Student: A glycine, with no side chain at all, sits in a target strand at the heart of this site. The target is a DUF922 domain-containing protein from Flavobacteriaceae: MYFKLLFIGFCLLNIQTDVATITWSEDYNLTWSDFKGPIETASDAVAITASGISFGYAIKSENKEVSGFKTKILAHFYPEKSWYKAALADEHILAHEQFHFNITELYARKFRERVARLQPSTDVSFQLEALHKEINRELAAKQIQYDAETDFSRDFEQQAIWEKYIEQELAKLATYKSEE

The starting 69-residue minibinder is: MKIEDLLKKALKAASSGADDEDDKKFLKKVAKEFLKEFVKEIVDDEDLEESEDYKPKVSESLNKNKNKR

How do they meet?

Tutor: A binder strand pairs with the target's backbone from V46 to I59, and a binder helix lies across the sheet, over that glycine, G56. The structures and every effect on binding come from computation, with nothing measured.

Student: Is the R69->W mutant predicted to hold the target as well as the start?

Tutor: Yes, just as well. The binder's last residue trades target L88 for V46, I93, R154 and F156 without clear benefit, so the parent sequence stays.

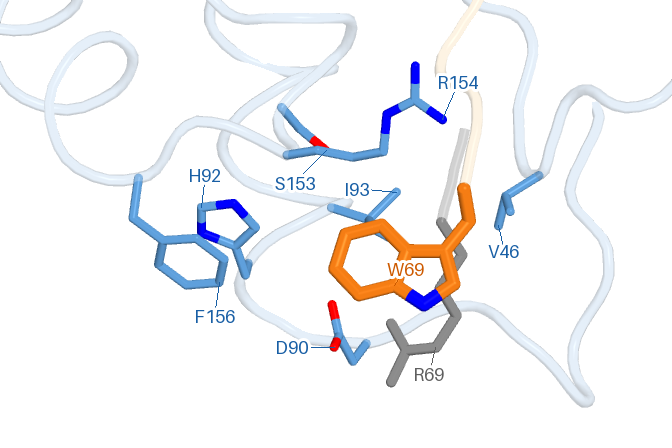
R69->W near target V46, I93 and F156, with the old side chain gray, the new one orange and target residues blue. In every panel, a dashed line is a polar contact in that particular model; some don't hold up in repeat predictions, and the text doesn't count them.

Student: Is E4->Q expected to be neutral for binding?

Tutor: Yes, neutral. Neither side chain keeps steady contact with the target from the binder's first helix. The mutation is left behind.

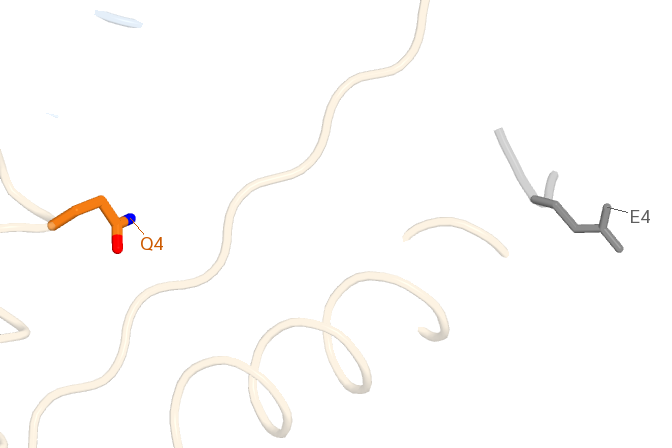
E4->Q, with the old binder laid onto the new pose and no target residue close enough to draw.

Student: Would F34->K be a predicted gain or loss?

Tutor: A gain, and it enters the parent sequence. In the second helix, phenylalanine touched target S54, F55, K72 and L74. Lysine instead hydrogen-bonds to target T21 and rests against H76. A flexible polar residue may suit those neighbors, but the pose also shifts, so the cause may not be local.

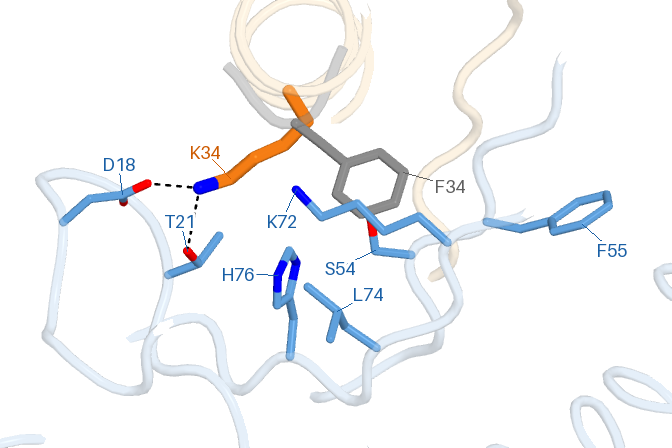
F34->K among target T21, S54, F55, K72, L74 and H76.

Student: Gain, loss or no change in modelled binding from K64->L?

Tutor: Loss, so lysine stays. Both side chains reach from the binder strand to target I48 and A50, and those contacts don't explain the result.

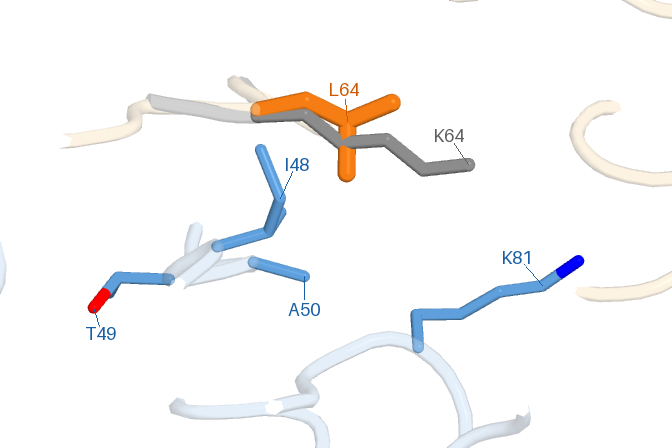
K64->L beside target I48, T49, A50 and K81.

Student: Does the P56->V mutant hold on as well in the model?

Tutor: Yes, and even better, so it becomes the parent sequence. Proline only grazed target Y57 and A58, whereas valine settles against A58, as binder I42 now does. Valine favors strands and restores the backbone NH that proline lacks, which probably steadies this stretch.

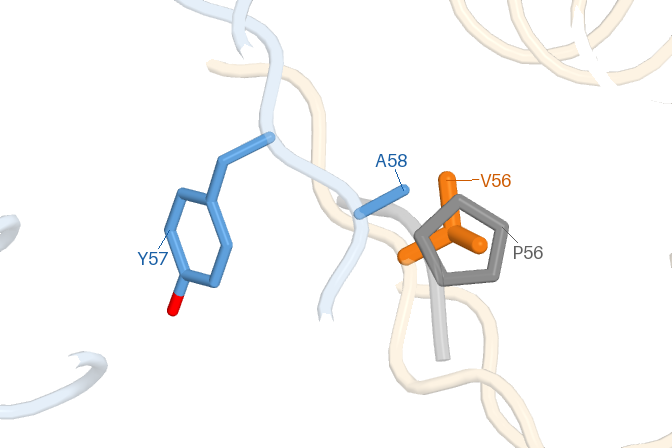
P56->V next to target Y57 and A58.

Student: Are F26->M, Y54->R and K64->M together predicted to be neutral?

Tutor: No, detrimental, and all are dropped. In the helix, methionine keeps target Y78 and K81 and adds V19, but loses E80. In the strand, arginine puts a positive charge beside target K60, where tyrosine lay, while binder M64 keeps lysine's contacts. Repulsion is plausible, but no mutation is isolated.

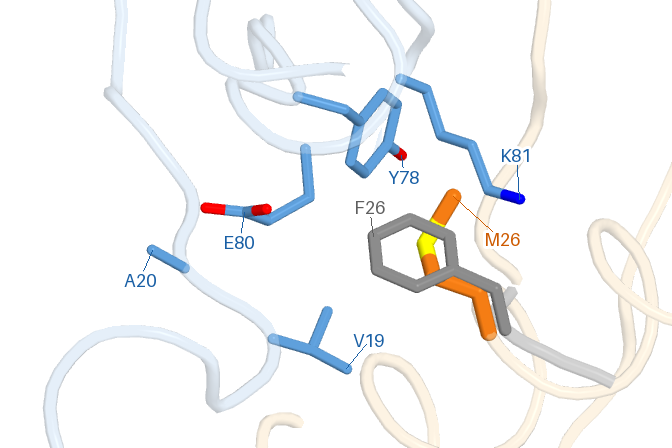
F26->M near target V19, Y78, E80 and K81.

Student: Would D53->Y, K57->H and E60->W bring a computed gain or loss?

Tutor: A loss, leaving the parent sequence unchanged. Tyrosine keeps the backbone bond to target S61 and leans on that residue. Histidine gives up the salt bridge to target E129, and tryptophan loses hydrogen bonds to target S54, H76 and Y78. Either polar loss could matter.

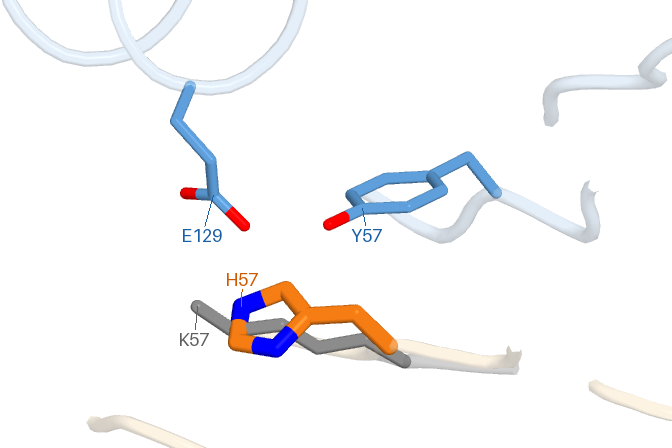
K57->H beside target Y57 and E129.

Student: What is predicted for S59->Y: gain, loss or no change?

Tutor: No change, and serine stays. Tyrosine preserves backbone pairing with target F55, adds side-chain contact with F55, E129 and H132, and hydrogen-bonds to E129. There is room for a ring, with no evident reward.

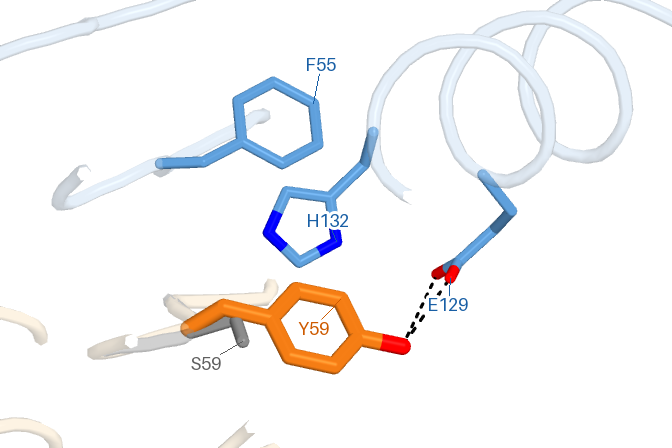
S59->Y among target F55, E129 and H132.

Student: With Y54->W, S61->T and N67->L, is the binder expected to hold on as well?

Tutor: Yes, and better still, so all three join the parent sequence. Tryptophan spans target A58 as well as K60. Threonine retains serine's hydrogen bonds and fits more closely against target N136. Leucine gives up asparagine's hydrogen bonds to target F152 and S153, but adds side-chain contact with V46 and A47 while keeping I93 and H96. Each plausibly buries more nonpolar surface, though the credit can't be divided.

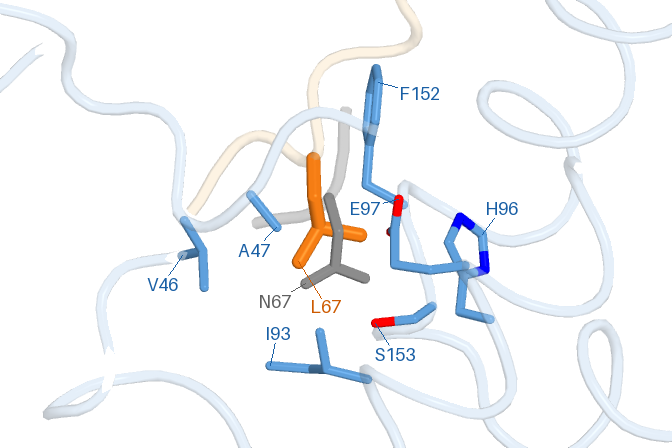
N67->L among target V46, A47, I93, H96, F152 and S153.

Student: Is combining F26->Y, D53->E and S59->Y neutral for modelled binding?

Tutor: Yes, neutral, and none is kept. Binder Y26 retains the old ring's contacts and adds target V19. Glutamate keeps the backbone bond to target S61, and binder Y59 again reaches target F55, E129 and H132.

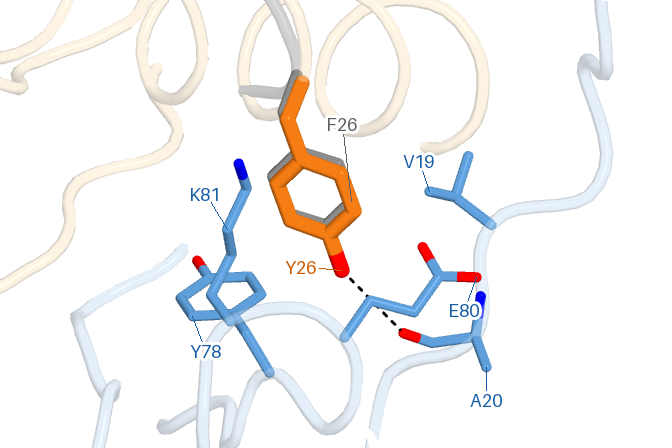
F26->Y near target V19, Y78, E80 and K81.

Student: Would D53->V, K57->F and L67->M be an expected gain or loss?

Tutor: A loss, so they are discarded. Valine preserves the backbone bond, and methionine extends leucine's reach to target F152 and S153. Phenylalanine still touches target Y57 but cannot form the salt bridge with E129. That bridge also vanished in the mutant carrying K57->H, which suggests the charge matters without proving it.

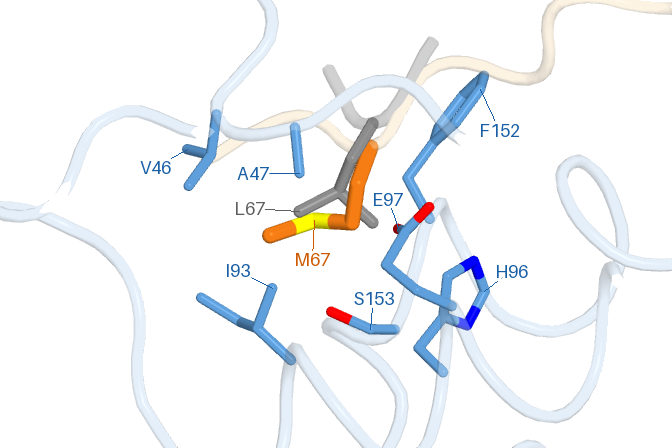
L67->M among target V46, A47, I93, H96, F152 and S153.

Student: Gain, loss or no change in the prediction for F26->L?

Tutor: No change, and phenylalanine stays. Leucine keeps target K81 but lets go of Y78 and E80, so the ring seems dispensable here.

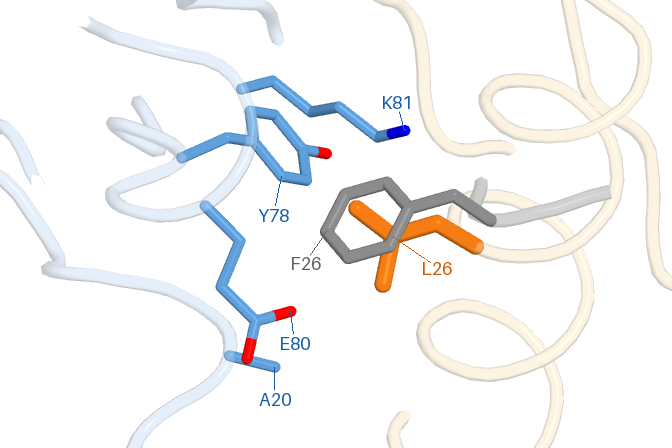
F26->L near target Y78, E80 and K81.

Student: Does the F38->V mutant keep its predicted hold on the target?

Tutor: No, it holds less well and is set aside. From the helix, phenylalanine covered target G56, Y57, A58, T71 and K72, while valine makes no lasting contact. The glycine probably leaves a hollow that a large ring can fill and valine cannot reach.

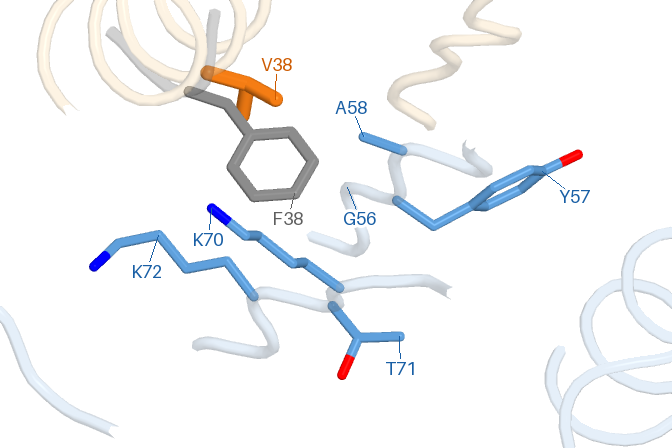
F38->V over target G56, Y57, A58, T71 and K72.

Student: Are F38->S, N63->W and L67->F collectively neutral in the model?

Tutor: No, detrimental, and none carries forward. Serine vacates the patch around target G56. Tryptophan keeps asparagine's backbone bond to target S51 and adds H100, A140 and Q143. Binder F67 merely brushes target F152, losing leucine's backbone pairing with V46 and A47. The pose shifts too, which further blurs the blame.

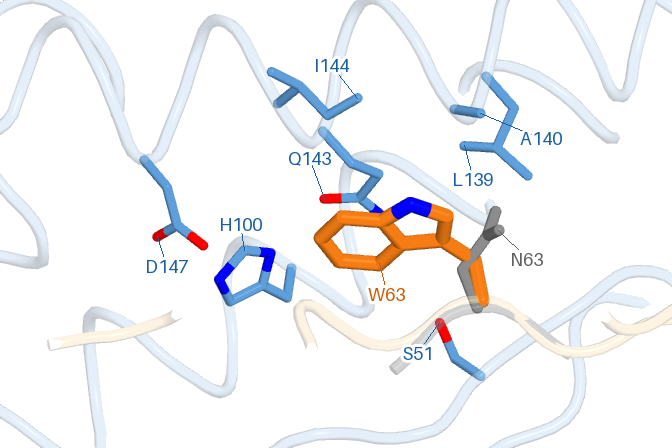
N63->W near target S51, H100, A140 and Q143.

Student: Would F26->R, E52->Y and L67->M be a gain or loss for computed binding?

Tutor: A large loss, so the parent sequence stands. Arginine swaps the ring's contacts for a salt bridge with target E80. In the loop, tyrosine still touches target K60 and E62, and removes a like charge beside E62. Methionine loses side-chain contact with target V46 but reaches E97, F152 and S153. These changes don't explain so steep a drop.

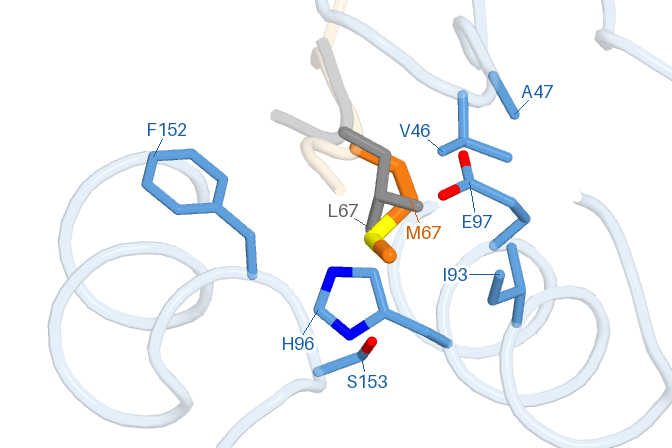
L67->M near target V46, I93, H96, E97, F152 and S153.

Student: Predicted gain, loss or no change from F38->L, E41->A and E60->I?

Tutor: Loss, and all are dropped. Leucine covers only target G56 and Y57. Alanine loses the salt bridge to target K72, though it also removes a like charge near E180. Isoleucine touches target S54 but cannot make glutamate's hydrogen bonds. Any of these could contribute.

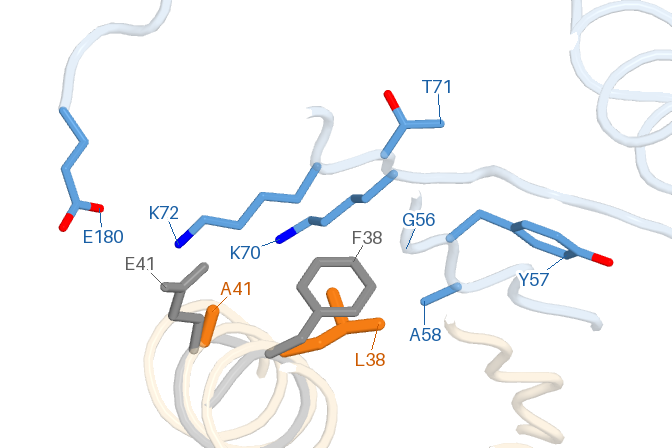
F38->L and E41->A near target G56, Y57, K72 and E180.

Student: Which design comes out best overall?

Tutor: The one carrying F34->K, P56->V, Y54->W, S61->T and N67->L. Its modelled interface is confident, and its predicted binding is far better than the start's: MKIEDLLKKALKAASSGADDEDDKKFLKKVAKEKLKEFVKEIVDDEDLEESEDWKVKVSETLNKNKLKR

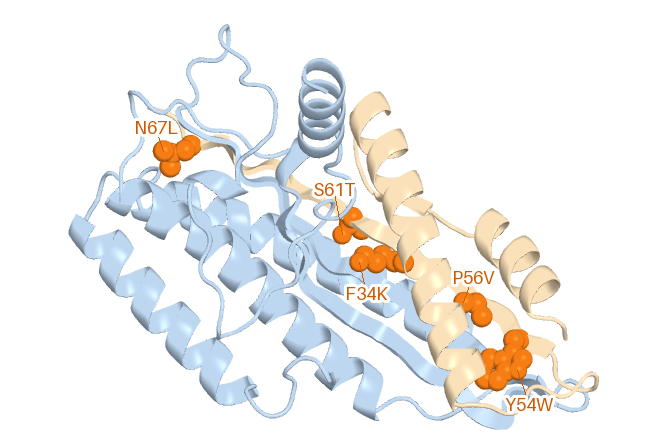
The final complex, with the target pale blue, the binder pale orange and side chains that differ from the start as orange spheres.

Student: So what does this target want from a binder?

Tutor: The predictions favor a long, backbone-paired strand, with valine rather than proline at binder position 56. In the helix, they favor phenylalanine at 38 over target G56 and lysine at 34 near target H76. Binder W54, T61 and L67 are favored as a set, adding nonpolar contact along the strand.

Evidence from combined mutations also leans toward keeping binder K57 opposite target E129, binder E41 by target K72, and binder E60 within reach of target S54, H76 and Y78. The predictions discourage smaller side chains at binder 38 and leucine at 64, and less certainly a positive charge at 54 or methionine or phenylalanine at 67. Extra bulk at binder 59 or 69 adds contacts without a predicted gain.